# A nanobody against a Microbacterium tail terminator

This site on the tail terminator from Microbacterium poses a problem of mixed chemistry. Its helical surface sets positively charged arginines right beside small and branched nonpolar side chains, so a binder has to accommodate charge and hydrocarbon within the same small area.

Target sequence: MDDATLTKTICAALGRIPGWIWDENAEYPPDRIGVYYGAIPDKPDRAVGVRMYSIPVDDENTERIRRVQARIRGSRHDRADADRLATITRAVLVAMLPPAGISEILFYSTGDLGSDNNQREQRTENFTVSLDNQESAS

Starting nanobody (VHH): QVQLQESGGGLVQPGGSLRLSCAASGSISSADAVGWYRQAPGKQREPVAISLRDGTTYYAEPVKGRFTISRDNAQNKVYLQMNSLKPEDTAVYYCWLLGKGSETASWGQGTQVTVSS

Computed backbone of the complex, before any changes:
Amino acid sequence: MDDATLTKTICAALGRIPGWIWDENAEYPPDRIGVYYGAIPDKPDRAVGVRMYSIPVDDENTERIRRVQARIRGSRHDRADADRLATITRAVLVAMLPPAGISEILFYSTGDLGSDNNQREQRTENFTVSLDNQESAS
Amino acid sequence: QVQLQESGGGLVQPGGSLRLSCAASGSISSADAVGWYRQAPGKQREPVAISLRDGTTYYAEPVKGRFTISRDNAQNKVYLQMNSLKPEDTAVYYCWLLGKGSETASWGQGTQVTVSS
């Protein structure tokens, strides 16, 4: 499973949360929590961006571990909203049945990015994803 | 690791009601989230209702207005009141709990709910 496919799989899982939306081909209604592959745009206020980031790997023999970050932005002037969205993101990702190609998703850490110039609080939720060895077992 | 055990499932006619209960072996009041998931045959497990520590609740669209999550923090129990049941609510219902700072969630074994004429 490549990184783009893994990232979009996670986006799709988050998009199934009630009131959340993941759709690569549409603009989002302003009353939804928008899920994005990568960077979050200025609108809507409530948004979650999912990205992979590199971790050091041993030589070419051990590439089954990935770090995934969800960057969460809450509504204006409501720190608690960012905290609630971050908790739901974590709950959903650690609760999902791993899709084919993934053996587990574990919560790793939370980051506090403070507020932006529009008083929207931001958090990161960080996960370790273990991939299956299906390709090596064939 | 908190142990979870569901009860209250069964067979019920359309329009009927059931109350699911989940007993936890440890504190639910300090958990980041508690809730209910369901899995129908041949489908992915999906969230039904989630209760956050601050009392905020989330419901899946198909169940809004019909299902109510509640908890008894003193007895470490989580409930799901299911009213106006429909055949599409037929699934195994799982209690789950996300402990504060936990890497993963705790799951119950599941209880079957069947809605049919």

All structures and effects described here come from computer prediction, and none has been measured. Residues are numbered sequentially along each chain, not by an antibody scheme. Each mutant carries one substitution in the binder and is compared with the parent sequence, the best design up to that point.

## The CDR loops facing the target's helix

What does L98→F in CDR3 do? The mutant is predicted to bind more weakly. Leucine lies against target R90 and A91, and phenylalanine keeps both while reaching target V94. Binder W96 also gains target A95, but binder E103 loses its backbone hydrogen bond to target F107. The larger ring may disturb the rest of the loop, and the parent sequence stays.

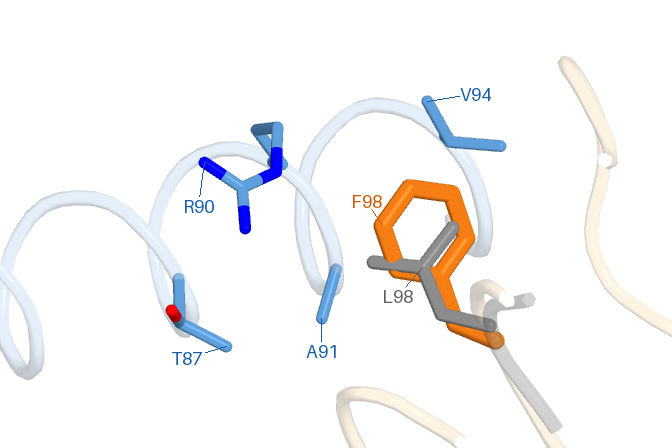
Close-up of L98→F near target T87, R90, A91 and V94, with the old side chain gray, the new one orange and target residues blue. The close-ups each come from a single predicted structure, whose polar contacts are dashed; some don't hold up in repeat predictions, and the text doesn't count them.

How does D54→A in CDR2 fare? Predicted binding is reduced. Aspartate forms a salt bridge with target R84, whereas alanine makes no lasting contact. Binder Q44 also loses its hydrogen bond to target R16. A new contact between binder L52 and target T87 apparently cannot replace these polar interactions.

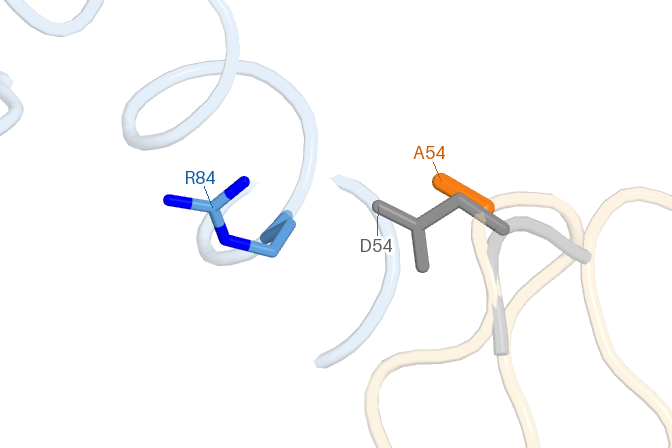
D54→A beside target R84.

What follows from D32→W in CDR1? This substitution is predicted to weaken binding. The aspartate's salt bridge with target R90 gives way to an indole resting against target T87 and R90, and the bridge from binder D54 to target R84 disappears too. Aromatic surface seems a poor trade for two charge pairs.

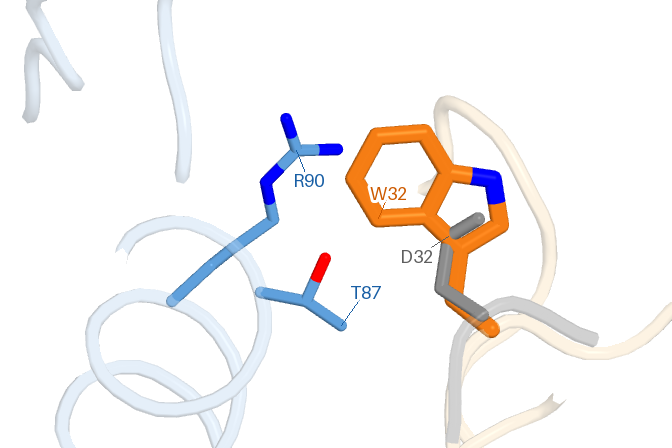
D32→W with target T87 and R90.

What is the effect of G99→F in CDR3? The mutant is predicted to bind more tightly and becomes the parent sequence. Glycine only grazes target R90, while the backbone of phenylalanine hydrogen-bonds to it, and binder L98 now reaches target V94. Since the ring itself has no evident partner, the benefit may come from shaping the loop.

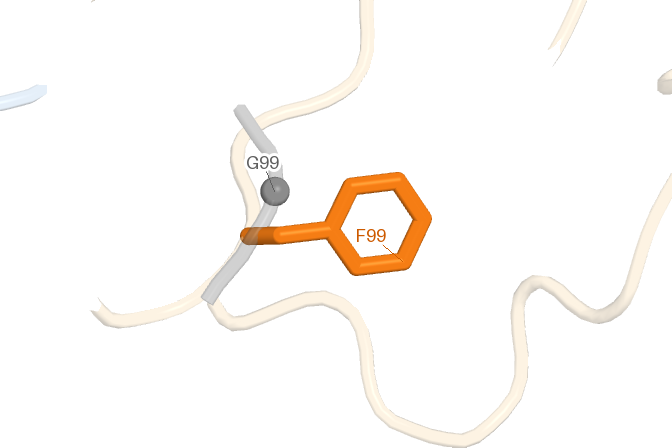
G99→F, with no target residue near enough to be drawn.

## CDR3 beside the target's strand

How does G101→I, two positions further along, compare? Predicted binding is much weaker. Glycine brushes target R90 and F107, and isoleucine retains only the faint R90 contact. So small a change does not explain the size of the drop, though the loop may need a backbone geometry that glycine adopts easily.

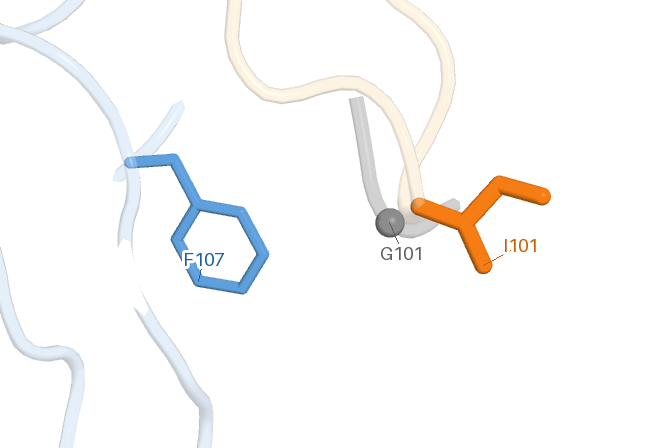
G101→I next to target F107.

And G101→L? It underperforms in silico. Leucine only skims target F107. Elsewhere, binder Y37 gains hydrogen bonds to the backbone of target A95 and M96, but binder R45 leaves target L97, and binder L52 and T56 leave target R84. Both results fit a position with little tolerance for bulk, so glycine is kept.

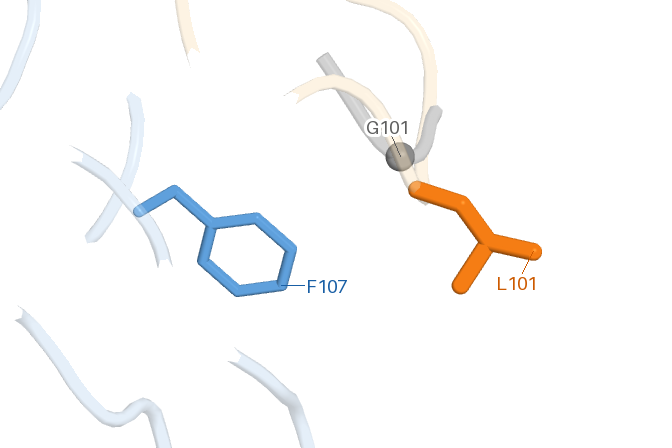
G101→L next to target F107.

What happens with T104→D in CDR3? The mutant is predicted to bind far more weakly. Threonine lightly touches target V94 and L106, whereas aspartate presses against L106. A carboxylate beside nonpolar groups may give up water without finding a partner, so closer contact need not help.

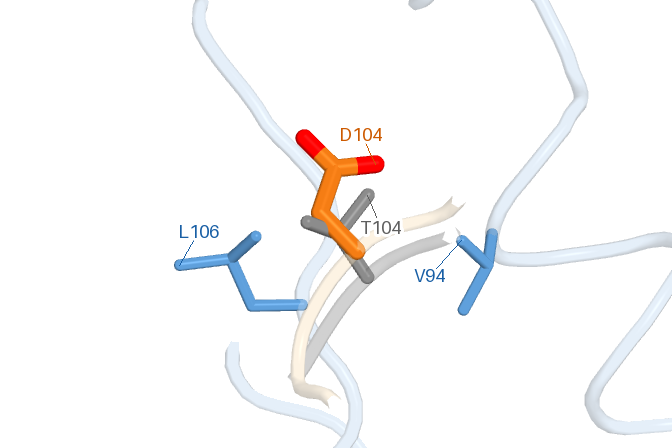
T104→D with target V94 and L106.

Where does the neighboring substitution E103→F lead? Predicted binding is sharply reduced. Glutamate lies along target L106, and its backbone hydrogen-bonds to that of target F107. Phenylalanine preserves this bond but moves its side-chain contact to F107. The contacts alone do not account for so large a loss, although removing a negative charge near an arginine-rich surface could contribute.

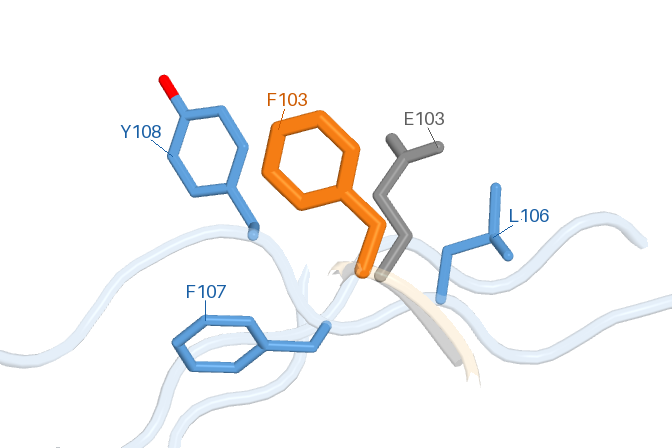
E103→F with target L106, F107 and Y108.

## Across CDR1 and CDR3

What does D32→S do in CDR1? Predicted binding is weaker. Serine is small and polar but uncharged, so the salt bridge with target R90 is lost, leaving only a glancing contact with target T87. Binder R45 also comes away from target L97. A small and a large replacement have now both fallen short, which points to the missing charge.

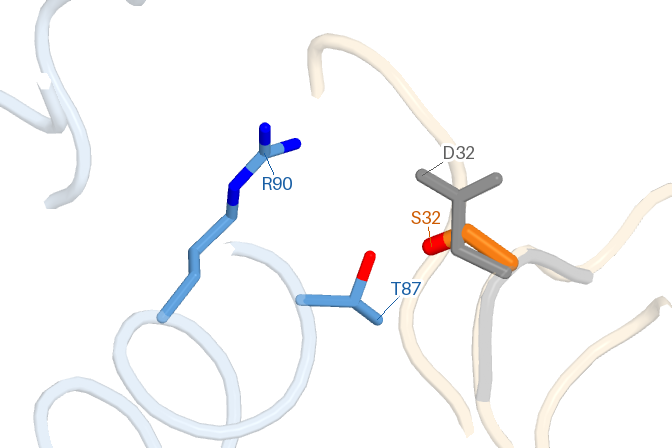
D32→S with target T87 and R90.

How does T104→S in CDR3 turn out? Predicted binding is essentially unchanged, and the parent sequence is retained. Serine makes the same light contacts with target V94 and L106 as threonine. The methyl group appears dispensable here, at least while a neutral hydroxyl remains.

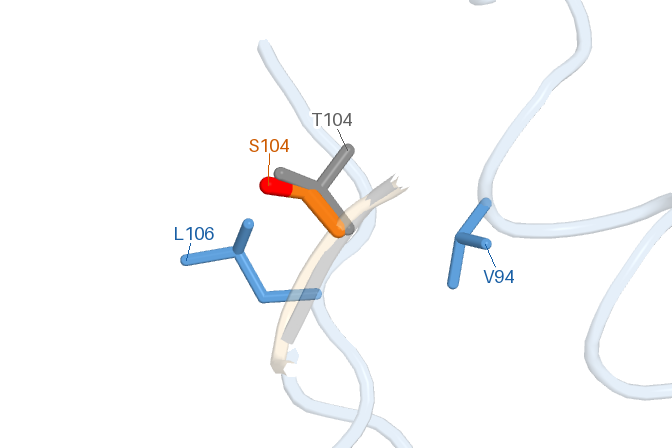
T104→S with target V94 and L106.

What comes of L98→K in CDR3? The substitution is predicted to weaken binding greatly. Leucine covers target R90, A91 and V94. Lysine keeps the V94 contact but loses A91 and brings its positive charge close to R90. Repulsion and poorer nonpolar coverage probably outweigh the contact that binder D32 gains with target T87.

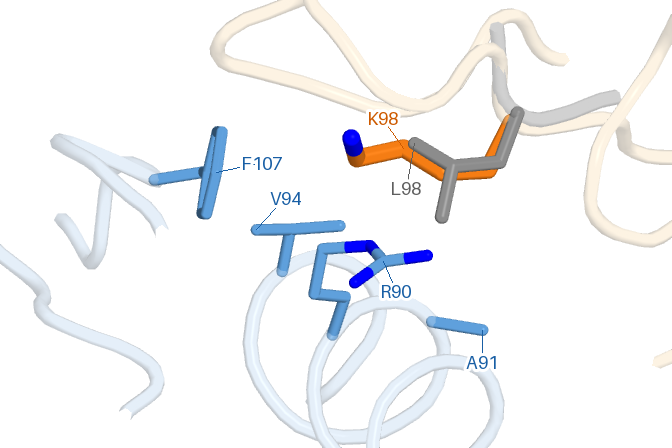
L98→K among target R90, A91, V94 and F107.

What about E103→L in the same loop? This mutant underperforms in silico. The backbone hydrogen bond to target F107 survives, but the side chain no longer rests on target L106, and binder R45 loses target L97. As with phenylalanine, keeping the backbone bond is not enough, which suggests that the glutamate side chain itself contributes.

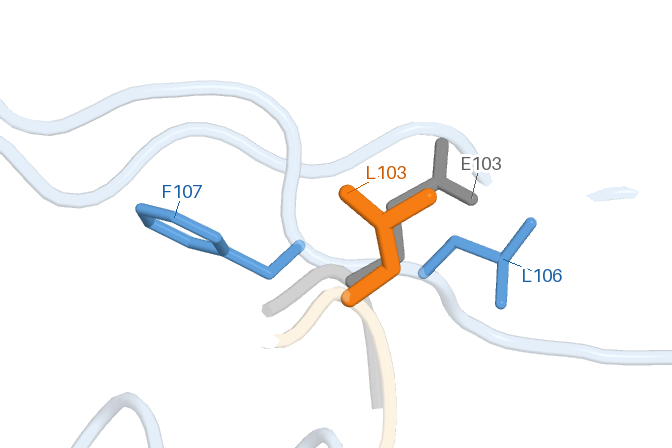
E103→L with target L106 and F107.

How does D32→Y in CDR1 compare? It is predicted to bind much more weakly. Tyrosine leans on target T87 and gives up the salt bridge with target R90. The losses spread, as binder D54 parts from target R84, binder I50 from target I88, and binder R45 from target L97. Both aromatic replacements break the D54 bridge, so bulk here may unsettle CDR2 as well.

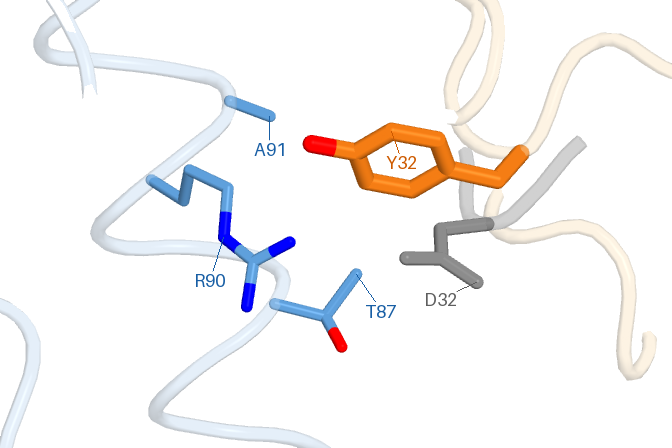
D32→Y with target T87, R90 and A91.

What does L98→F do now that the binder carries F99? Predicted binding is stronger, and the mutant becomes the parent sequence. Phenylalanine meets target R90, A91 and V94 just as leucine does, but the nanobody settles into a different position. Binder P47 gains target R16 and P18, and binder K100 hydrogen-bonds to target T87. In exchange, binder D32 loses its bridge to target R90, binder Y37 leaves target A95, and binder I50 leaves target I88.

The same substitution underperformed in silico beside G99, so its effect depends on its neighbor. The adjacent phenylalanines may favor a loop shape that suits the new arrangement, in which the D32 bridge is expendable.

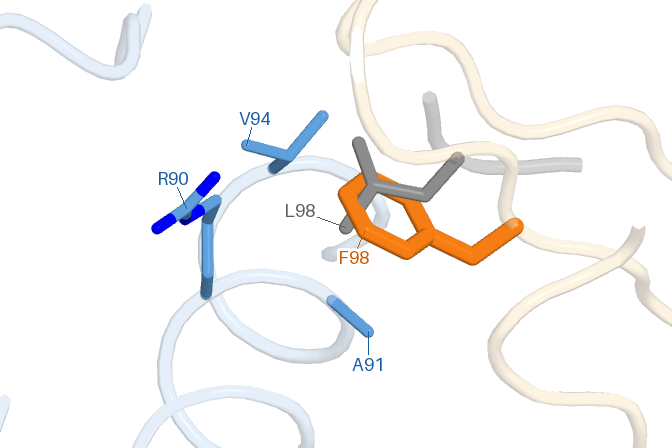
L98→F with target R90, A91 and V94.

## From CDR2 back to CDR3

What is the effect of Y59→V in CDR2? The mutant outperforms in silico and is carried forward as the parent sequence. Tyrosine grazes target P18 and G19, and valine only P18. These faint contacts do not explain the gain, though a smaller side chain might let the neighboring binder residues sit better against this target loop.

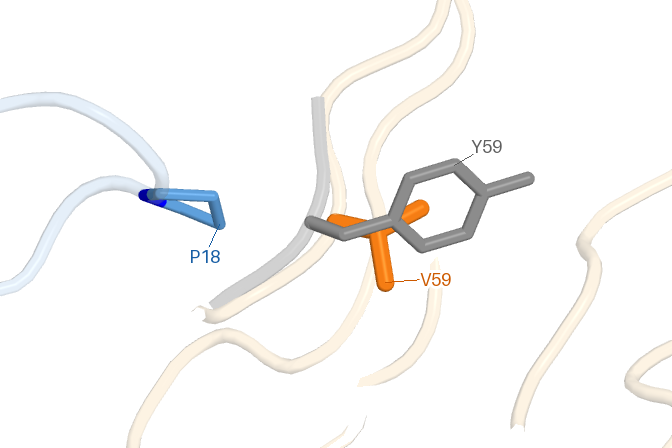
Y59→V beside target P18.

How does T104→A in CDR3 fare? Predicted binding falls steeply. In the shifted arrangement neither threonine nor alanine holds a stable contact with the target, and binder P47 loses target R16. The cause is unclear. The hydroxyl may support the loop's own structure, which would fit serine being tolerated and aspartate not, although those were tested in an earlier parent sequence.

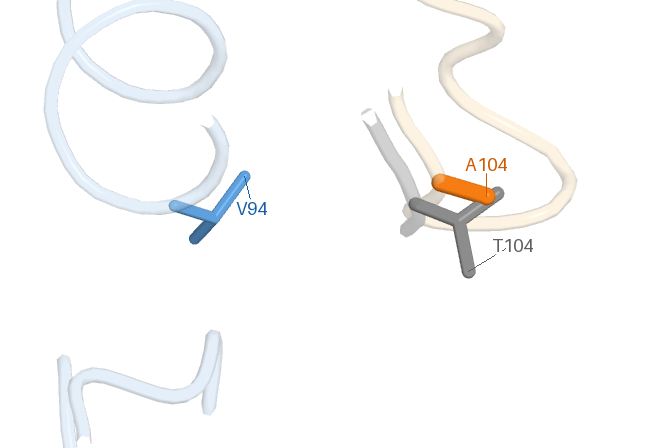
T104→A near target V94.

And E103→L in this parent sequence? Predicted binding is reduced. Glutamate now forms a salt bridge with target R90 and lies against target F107, while leucine merely brushes target V94, L106 and F107. Binder K100 no longer sits close to the like-charged R90, but that relief apparently does not offset the lost bridge. Glutamate stays.

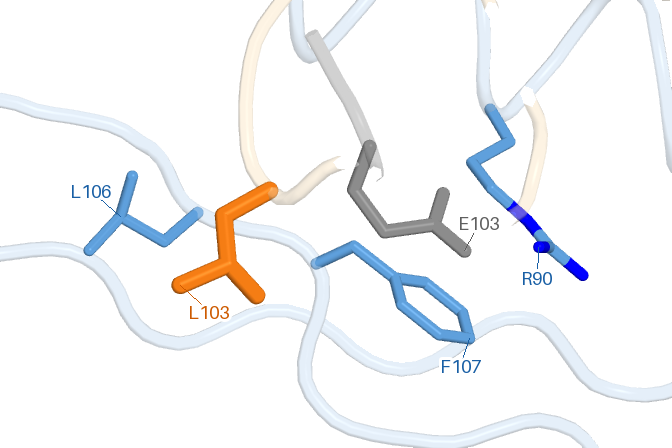
E103→L with target R90, L106 and F107.

## The whole interface

The best design overall combines Y59→V, L98→F and G99→F. It is predicted to bind far more tightly than the starting nanobody, and its interface is modelled with confidence.

Final sequence: QVQLQESGGGLVQPGGSLRLSCAASGSISSADAVGWYRQAPGKQREPVAISLRDGTTYVAEPVKGRFTISRDNAQNKVYLQMNSLKPEDTAVYYCWLFFKGSETASWGQGTQVTVSS

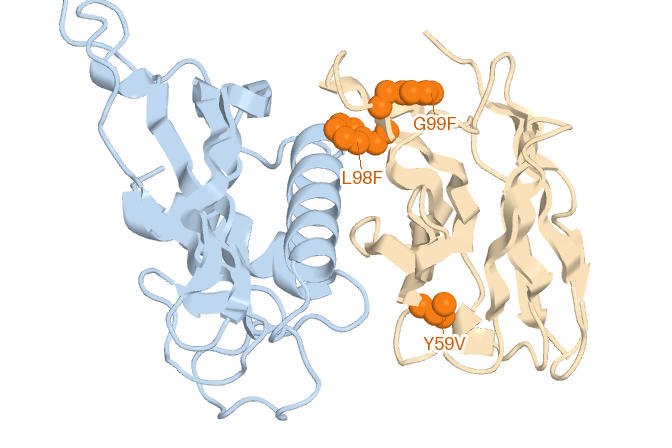
The final complex, with the target pale blue, the binder pale orange and the side chains that differ from the start shown as orange spheres.

The predictions favor a nonpolar center flanked by acidic partners for the target's arginines. In the center, binder W96, F98, A105 and W107 together cover target A91, V94 and A95, with phenylalanine preferred at binder position 98 only once F99 is present. Binder D54 pairs with target R84, supported by binder L52 and T56. Target R90 pairs with binder D32 in the starting arrangement and with binder E103 in the final one, where binder K100 also hydrogen-bonds to target T87.

Binder L52 and Y58 cover target I88, binder P47, Y58 and A60 surround target P18, and binder Q44 hydrogen-bonds to target R16. Apart from the two acids and position 98, these roles rest on modelled contacts and were not tested by substitution.

Binder positions with little direct contact matter too: the predictions favor valine over tyrosine at 59, glycine at 101 and a small hydroxyl-bearing side chain at 104. They disfavor lysine at 98, bulky aliphatic groups at 101, aspartate or alanine at 104, and uncharged replacements for an acid that is paired with a target arginine.